# Fitting a nanobody to a charged surface on an SMI1/KNR4 family protein

A surface that mixes charged and nonpolar groups poses a problem of compensation. Covering its nonpolar patches is favorable, but every charge stripped of water needs a new partner. The site considered here, on a Streptomyces SMI1/KNR4 family protein, has loops rich in acidic residues and arginines beside strands bearing hydrophobic side chains. The binder is a 122-residue nanobody (VHH). All structures and binding changes below are computed, and none is confirmed by measurement.

Target sequence: MTIDHVQDVISMLGPPQGAHADPEAWRTLEDRLGLRLPDSFKALTDMYAPVQLNEHLFLEHPATARWNLGASMDSTIAAFRRSRSAEREGHLFGGPDGLVPLLGTDRGEYLFFASGATSGGERLVASNGDEPVLYDYRVDFAEWLHRYLIGEPMFGPGSEAFYEGPVVLESMSLKEGDEVRVWYGPDRGM

Starting nanobody: QVQLVESGGGSVQAGGSLRLSCAASGSTSRINLMGWYRQAPGKQRELVAAISRRGRTEYADFVKGRFTISRDNAKNTVYLQMNSLKPEDTAVYYCKANAPLNEGSFAFYAYWGQGTQVTVSS

A model of the two together, with the target as the first chain:
């Protein structure tokens, strides 16, 4: 991973608002999963999560009681294990050799991580939720997220989602009744 | 549980207009994204337009400004205004609503209506 891709994401989202960096929460999650998550995913999650981007993409954190990454991983894995669709064909969900969801969207799209511990290579695997196909992306998470933010089809062909202007960030409240903050990344001149 | 009921479909001549409505009922407070899909015979279901609770809109390329999606959050109802209709717009139009499986989850569940037929004659 190069610092350029993490910086590319920061240039679109604005200064980190991170308040939840917690090495113990990550270690606990990774021990439970039986694998290591990508470094750029953990770094960007610590900087911004829990956050919703453009009312679309949800980035959650393992250290918060609400919007908890581990809980969302468990729910998503259970849902995919129950599915009999072709999306599931030939794939394991959960476990050290399976696909582990990193994030989801309000359209029901998911980005999975495959560690490649036994098959020789980390990869990101996307589902658009409505098609029986999964799409491989052989890039690290920071690059994946940056390409998504600039409007590339990162959930398979035809999935482009370009949002004019600065990225809109929304805090995801940690307690019922907390204020929801909305703010904007830097002006991109777009 | 969320139930979606479409209305406003029917037959119209090319160049005409129709307005589709979709009313959501049940546990509607968690609905975030609502939208319209269509399916012509022998074709795959495709997105037409979607709108978020805060009004973010997305349109398929084939819409080209002919259709407008709008939403009344107080009524939990989404509308699709369809102008300059063409015979190729003939399809069953389905309403879809997305809601999280539980509060604090990025896992979303999709609810679908039963569809309403739109027929555009030459």

Residues are numbered sequentially along each chain, without an antibody numbering scheme. Each round makes substitutions in the baseline, the best design so far, and is compared with it.

## Round 1: Arg54→Ile/Phe106→Gln

Binder Arg54, in CDR2, lies against target Glu55 and forms a salt bridge with Glu170. Binder Phe106, in CDR3, nestles among target Phe58, Glu60, Leu69, Ser72, Leu102, Leu103, Gly104 and Tyr110, while its backbone hydrogen-bonds to Glu60 and Ser72.

Arg54→Ile/Phe106→Gln is expected to weaken binding, so the baseline stays. The variant cannot be placed reliably on the target. Losing a charge pair and putting an amide in a largely nonpolar pocket could each be responsible.

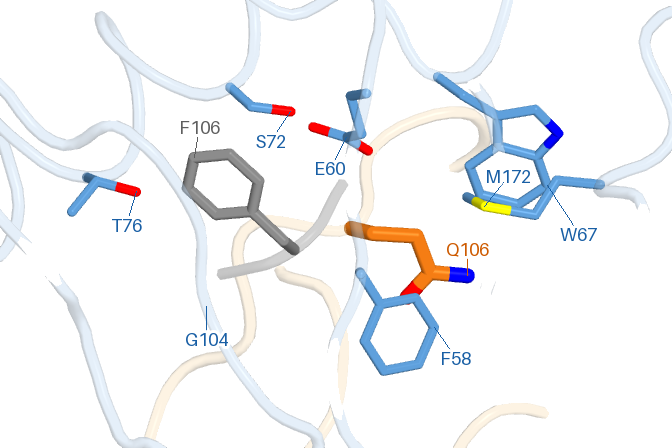
Phe106→Gln near target Phe58, Glu60 and Ser72, with the old side chain gray, the new one orange and target residues blue. Dashes in these pictures mark polar contacts in a single prediction; only those that persist from model to model count as bonds in the text.

## Round 2: Arg54→Lys/Gly104→Arg

Binder Arg54 pairs with target Glu170, and binder Gly104, in CDR3, only grazes target Glu60, Trp67, Asn68 and Ser72.

The computed call is weaker binding, and neither substitution is kept. No dependable model of the complex emerges. Lysine keeps the charge but may not reproduce arginine's geometry, and the new Arg104 may be repelled by target Arg66.

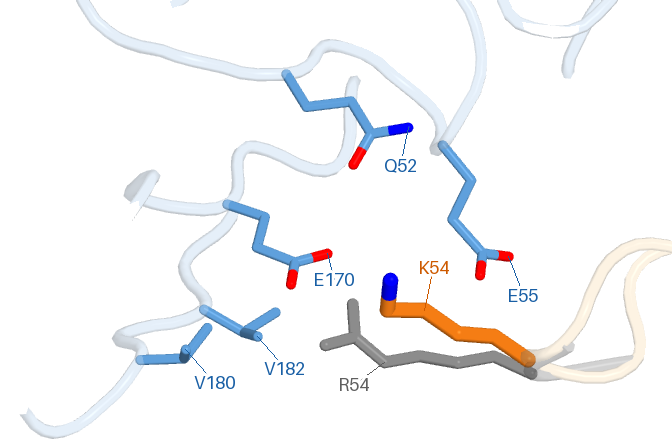
Arg54→Lys near target Glu55 and Glu170, with the variant laid onto the earlier design's pose.

## Round 3: Phe106→Asn

Here the only change is to binder Phe106, whose ring fills the pocket around target Phe58, Leu69 and Tyr110.

The binder bearing Phe106→Asn is predicted to engage the target less tightly than the baseline does, and is dropped. Its placement is uncertain, but this single substitution shows that the position matters. A short, polar amide probably leaves the pocket underfilled.

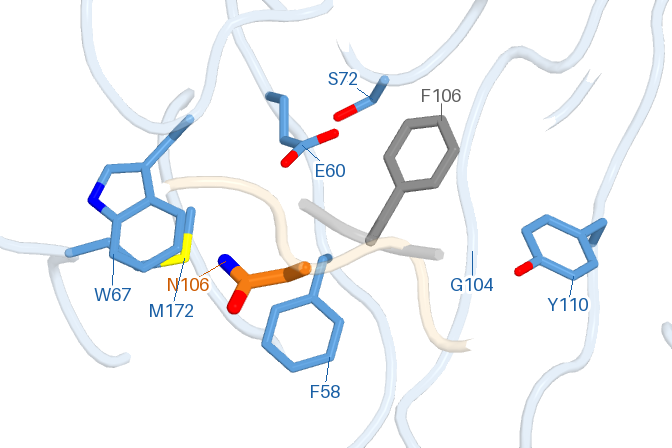
Phe106→Asn among target Phe58, Glu60, Ser72 and Tyr110.

## Round 4: Phe106→Met/Ala107→Thr

Next to the pocket-filling Phe106, binder Ala107 rests on target Ser75.

Phe106→Met/Ala107→Thr is expected to leave binding about as it is, and the baseline stands. Met106 keeps the backbone hydrogen bonds and touches target Phe58, Glu60, Ser72 and Leu103, but no longer Leu69, Leu102, Gly104 or Tyr110. Thr107 adds hydrogen bonds to target Ser75 and Thr76, which may offset the looser fit.

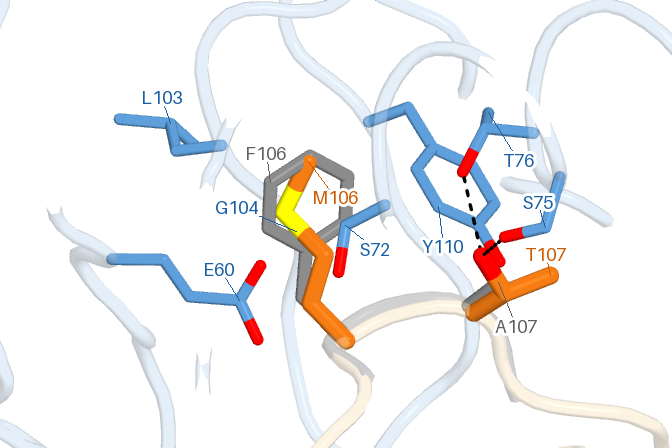
Phe106→Met/Ala107→Thr beside target Glu60, Ser72, Ser75 and Thr76.

## Round 5: Arg56→Lys/Glu103→Arg

Both original residues form salt bridges: binder Arg56, in CDR2, with target Asp106, and binder Glu103, in CDR3, with target Arg66.

The prediction is weakened binding relative to the baseline, which is retained. The new contacts cannot be modelled with confidence. Reversing a charge beside target Arg66 is a plausible cause, although Lys56 may contribute.

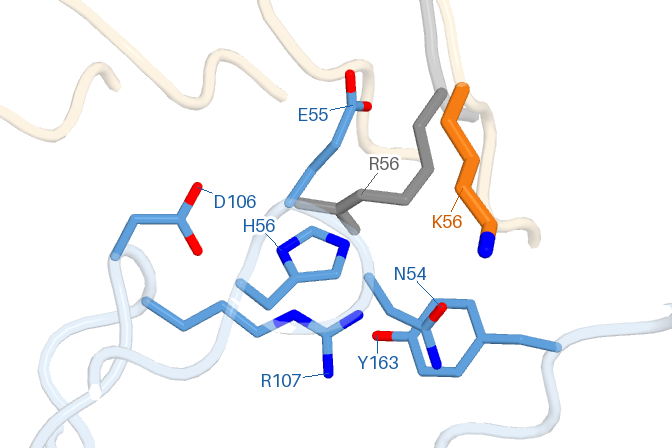
Arg56→Lys near target Glu55, Asp106 and Tyr163.

## Round 6: Arg56→Ser/Phe106→Trp

These substitutions replace the binder arginine paired with target Asp106 and the binder ring seated against target Phe58.

The variant is predicted to hold the target less tightly and is set aside. It has no trustworthy docked structure. Serine cannot form the salt bridge, and tryptophan may be too large for the pocket, but the effects cannot be separated.

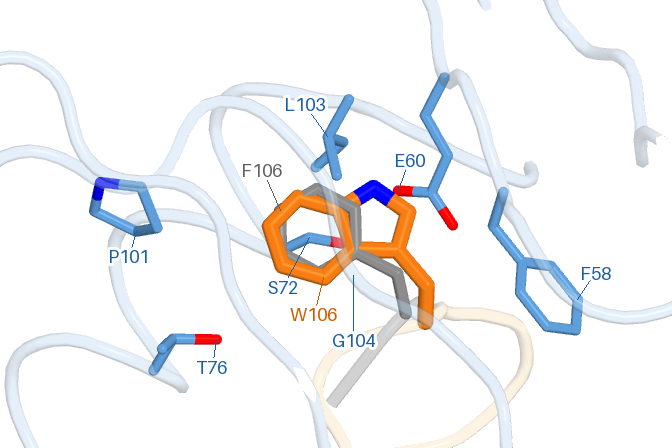
Phe106→Trp among target Phe58, Pro101, Leu103 and Gly104.

## Round 7: Asn98→Asp/Phe106→Tyr

Binder Asn98, in CDR3, hydrogen-bonds to the backbone of target Asp106, while binder Phe106 occupies its pocket.

Asn98→Asp/Phe106→Tyr is expected to weaken binding and is not carried forward. How the variant would sit is unresolved. Both changes look modest, yet aspartate loses the amide's hydrogen-bond donor and brings negative charge near target Asp106, and tyrosine may bury an unpaired hydroxyl.

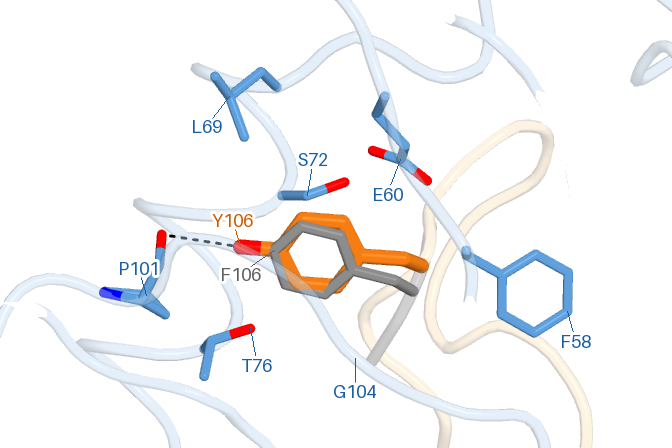
Phe106→Tyr among target Phe58, Leu69, Pro101 and Gly104.

## Round 8: Phe106→Pro/Ala107→Tyr

In the baseline, binder Phe106 fills the pocket and binder Ala107 touches target Ser75.

The computed call is essentially unchanged binding, so the baseline remains. The nanobody shifts, and Tyr107 takes over much of the pocket, contacting target Phe58, Ser72, Leu103, Gly104 and Tyr110 and hydrogen-bonding to Glu60. Pro106 lies against target Phe58, Glu60, Trp67 and Met172, while binder Leu33 leaves target Asp106 and Arg107. The pocket can apparently accept a ring from the neighboring position.

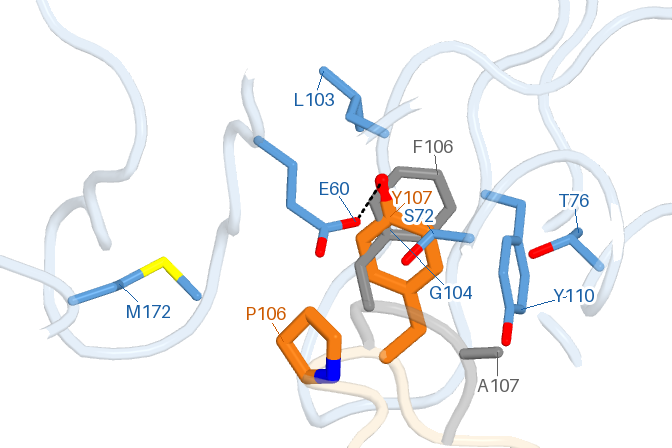
Phe106→Pro/Ala107→Tyr near target Glu60, Leu103, Tyr110 and Met172.

## Round 9: Gly104→Tyr/Ala110→Ser

Binder Gly104 skims the target around Trp67, and binder Ala110, also in CDR3, makes no lasting contact.

The binder bearing both substitutions is predicted to engage the target more tightly, and it becomes the baseline. Tyr104 lies against target Arg66 and Trp67, hydrogen-bonds to Arg66 and makes a main-chain hydrogen bond with Trp67. Ser110 brushes target Arg107 and Gly108, and binder Lys96 gains a hydrogen bond to the backbone of target Arg107. Tyrosine makes the more obvious contacts, but either substitution could supply the gain.

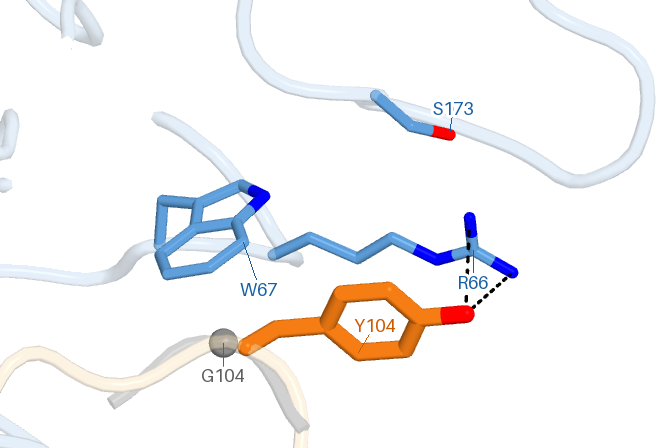
Gly104→Tyr beside target Arg66 and Trp67.

## Round 10: Leu101→Val/Ser105→Asn

In CDR3, binder Leu101 lightly touches target Ser75, and binder Ser105 hydrogen-bonds to target Ser72.

Leu101→Val/Ser105→Asn is expected to weaken binding greatly and is discarded. Val101 has no persistent contact, while Asn105 keeps the hydrogen bond and presses against target Ser72. These small differences do not explain so large a loss.

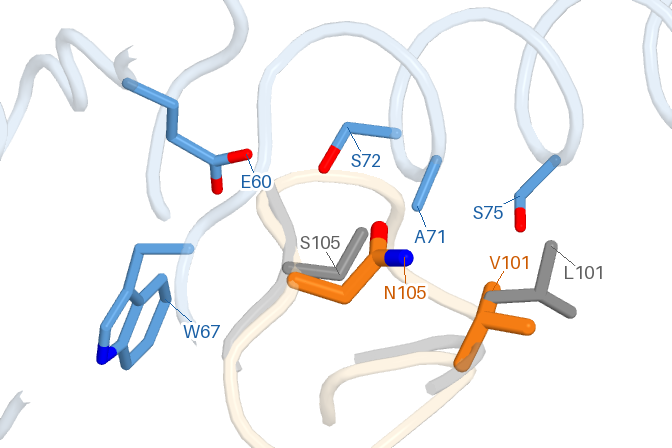
Leu101→Val/Ser105→Asn near target Trp67, Ser72 and Ser75.

## Round 11: Leu33→Tyr

Binder Leu33, in CDR1, rests against target Asp106 and Arg107.

The prediction is roughly unchanged binding, and leucine stays. Tyr33 touches the same residues, so the larger ring seems to be accommodated without adding anything useful.

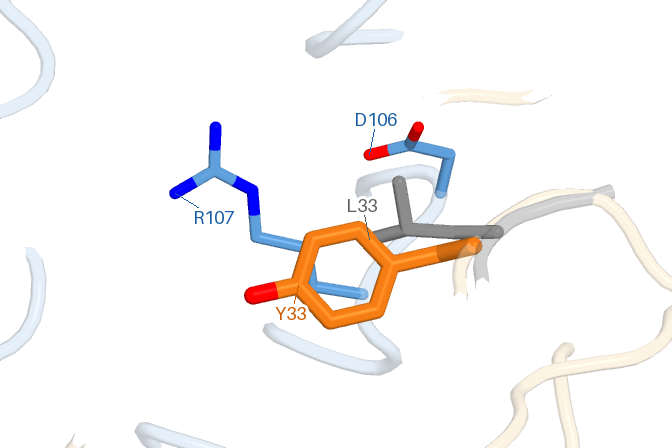
Leu33→Tyr beside target Asp106 and Arg107.

## Round 12: Leu33→Arg/Tyr104→Leu

Binder Leu33 meets target Asp106 and Arg107, while binder Tyr104 lies along target Arg66 and Trp67.

This variant is predicted to bind far less tightly than the baseline, which is kept. Arg33 brings positive charge close to target Arg107, and Leu104 makes only glancing contacts around target Ala65 and Asn68. The nanobody shifts: binder Arg53 replaces Arg54 as partner to target Glu170, and binder Lys96 and Asn98 lose their hydrogen bonds to the backbone of target Arg107. Repulsion and lost polar contacts probably both contribute.

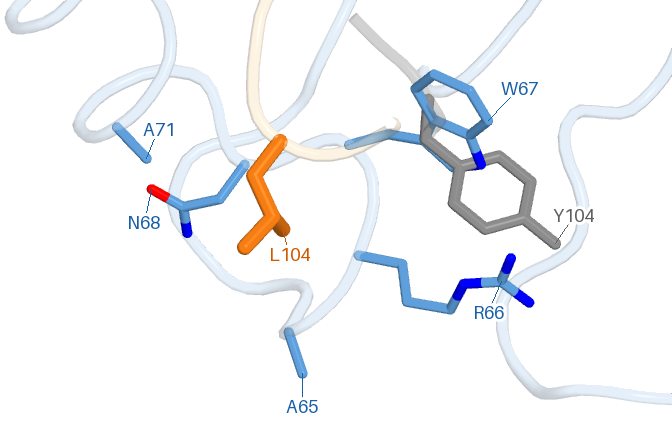
Tyr104→Leu near target Ala65, Arg66, Trp67 and Asn68, with the old binder laid onto the new pose.

## Round 13: Leu33→Ala

This time binder Leu33, against target Asp106 and Arg107, is changed alone to a methyl side chain.

Leu33→Ala is expected to improve binding greatly and enters the baseline. Ala33 still touches both residues, and binder Ala50 now reaches target Arg107. The smaller side chain may let this target loop settle closer. Since tyrosine is no worse than leucine, however, the effect is not a steady trend with size.

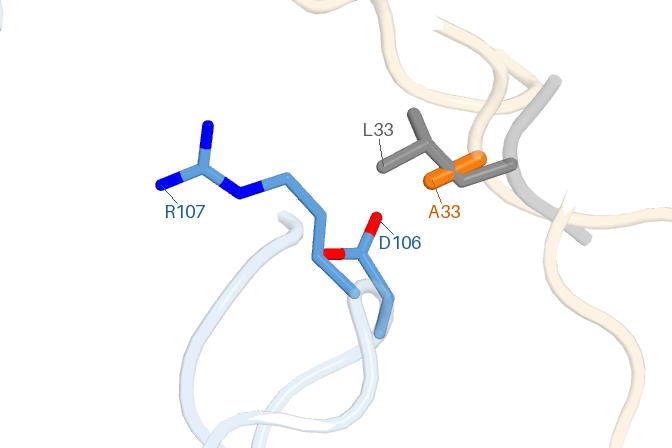
Leu33→Ala beside target Asp106 and Arg107.

## Round 14: Arg56→Ser/Ser110→Gly

In the current baseline, binder Arg56 lies against target Asn54, Glu55 and Tyr163. Binder Ser110 just reaches target Arg107 and Gly129.

The computed call is much weaker binding, and both substitutions are rejected. Ser56 retains only a faint contact with target Glu55, Gly110 has no stable contact, and binder Asn98 loses its hydrogen bond to the backbone of target Arg107. Arginine's lost reach is a likely factor, and glycine may also loosen CDR3.

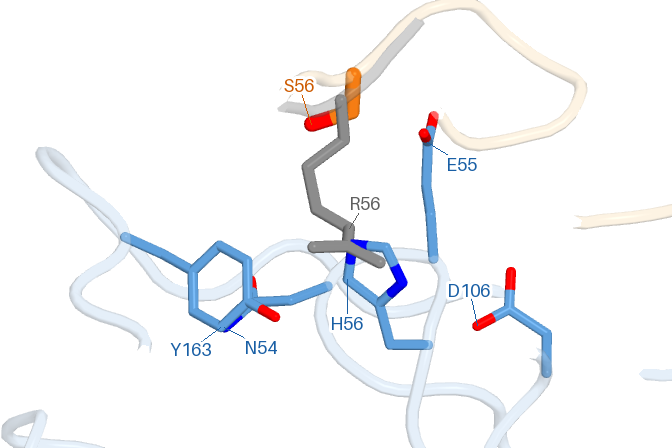
Arg56→Ser near target Asn54, Glu55 and Tyr163.

## Round 15: Asn98→Asp/Tyr104→Gln

Binder Asn98 now touches target Asp106 and Arg107 and hydrogen-bonds to the latter's backbone. Binder Tyr104 engages target Arg66 and Trp67.

The binder bearing this pair is predicted to engage the target far less tightly, so the baseline holds. Asp98 still touches target Arg107 but loses the hydrogen bond, consistent with a need for a donor there. Gln104 keeps the main-chain bond to target Trp67, but gives up the packing against it and the hydrogen bond to Arg66. Either change could be costly.

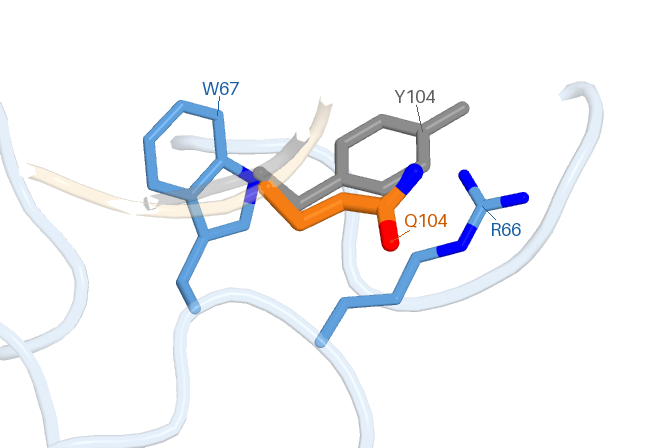
Tyr104→Gln beside target Arg66 and Trp67.

## Round 16: Glu58→Ser/Tyr104→Asp

Binder Glu58, in CDR2, forms a salt bridge with target Arg107, touches Ala161 and Tyr163, and hydrogen-bonds to Tyr163. Binder Tyr104 still lies against target Arg66 and Trp67.

Glu58→Ser/Tyr104→Asp is expected to improve binding and becomes the baseline. Asp104 stays against both residues and forms a salt bridge with target Arg66. Binder Ser58, Leu47 and Ala50 gather around target Phe162, and binder Tyr37 gains a hydrogen bond to target Arg107. The new charge pair and the covering of Phe162 may together outweigh the lost contacts.

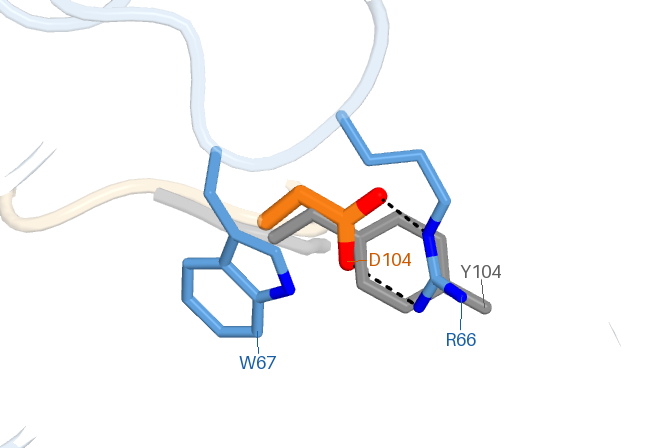
Tyr104→Asp beside target Arg66 and Trp67.

## Round 17: Ser52→Gln/Tyr59→Lys

In CDR2, binder Ser52 hydrogen-bonds to target Glu55 and touches Tyr163, while the backbone of binder Tyr59 hydrogen-bonds to target Glu164.

The prediction is weakened binding, and the baseline is retained. Gln52 hydrogen-bonds to target Asp106, Arg107 and the backbone of Glu55, but Lys59 merely grazes target Phe162. Binder Tyr37 loses its hydrogen bonds to target Arg107 and Asp130, and binder Ala33 parts from target Arg107. The new bonds seem to come at the expense of the surrounding fit.

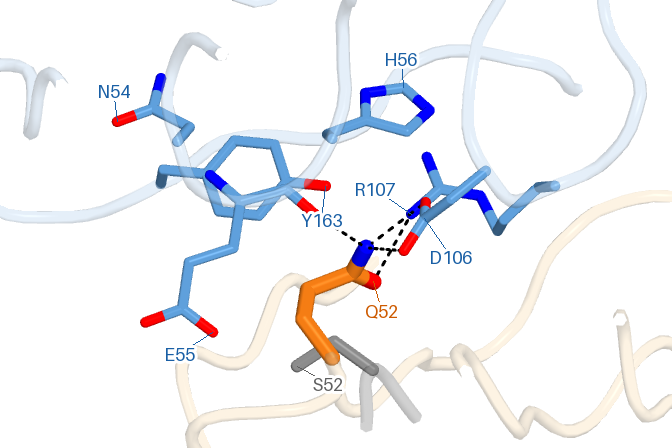
Ser52→Gln near target Glu55, Asp106, Arg107 and Tyr163.

## The final design

The best design is the one from round 16, carrying Leu33→Ala/Glu58→Ser/Gly104→Asp/Ala110→Ser relative to the start. It is predicted to bind far better than the starting nanobody, and its interface is modelled with confidence.

Final nanobody: QVQLVESGGGSVQAGGSLRLSCAASGSTSRINAMGWYRQAPGKQRELVAAISRRGRTSYADFVKGRFTISRDNAKNTVYLQMNSLKPEDTAVYYCKANAPLNEDSFAFYSYWGQGTQVTVSS

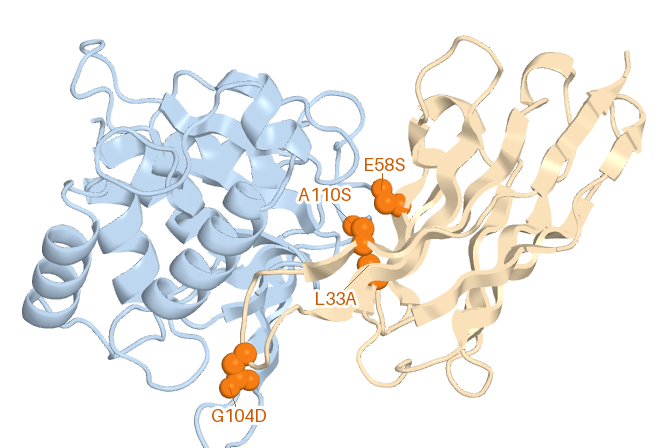
The whole final complex, with the target pale blue, the binder pale orange and the side chains that differ from the start as orange spheres.

## What this target wants from a binder

The predictions favor a hydrophobic anchor in the target pocket around Phe58, Leu69, Leu103 and Tyr110. Binder Phe106 supplies it, with Phe108 alongside. Asparagine at 106 is unfavorable, and no variant replacing that ring improves on its baseline.

Around the anchor, the predictions favor matched polar groups. Binder Arg54 pairs with target Glu55 and Glu170, binder Lys96 with target Asp130, and binder Asp104 with target Arg66. Tyrosine at 104 also appears in an improved design, suggesting that a polar partner for Arg66 combined with contact to Trp67 is useful. Binder Asn98 hydrogen-bonds to the backbone of target Arg107, and binder Arg56 reaches the backbone of target Tyr163, Glu164 and Pro166.

Small side chains are favored where target loops come close. The clearest case is binder Ala33, facing target Asp106 and Arg107, while binder Ser58 plausibly makes room for target Phe162.

The predictions argue against added positive charge near target Arg66 or Arg107, aspartate at binder position 98, and replacement of binder Arg54 or Arg56. These cautions are less certain, because each rests on paired substitutions.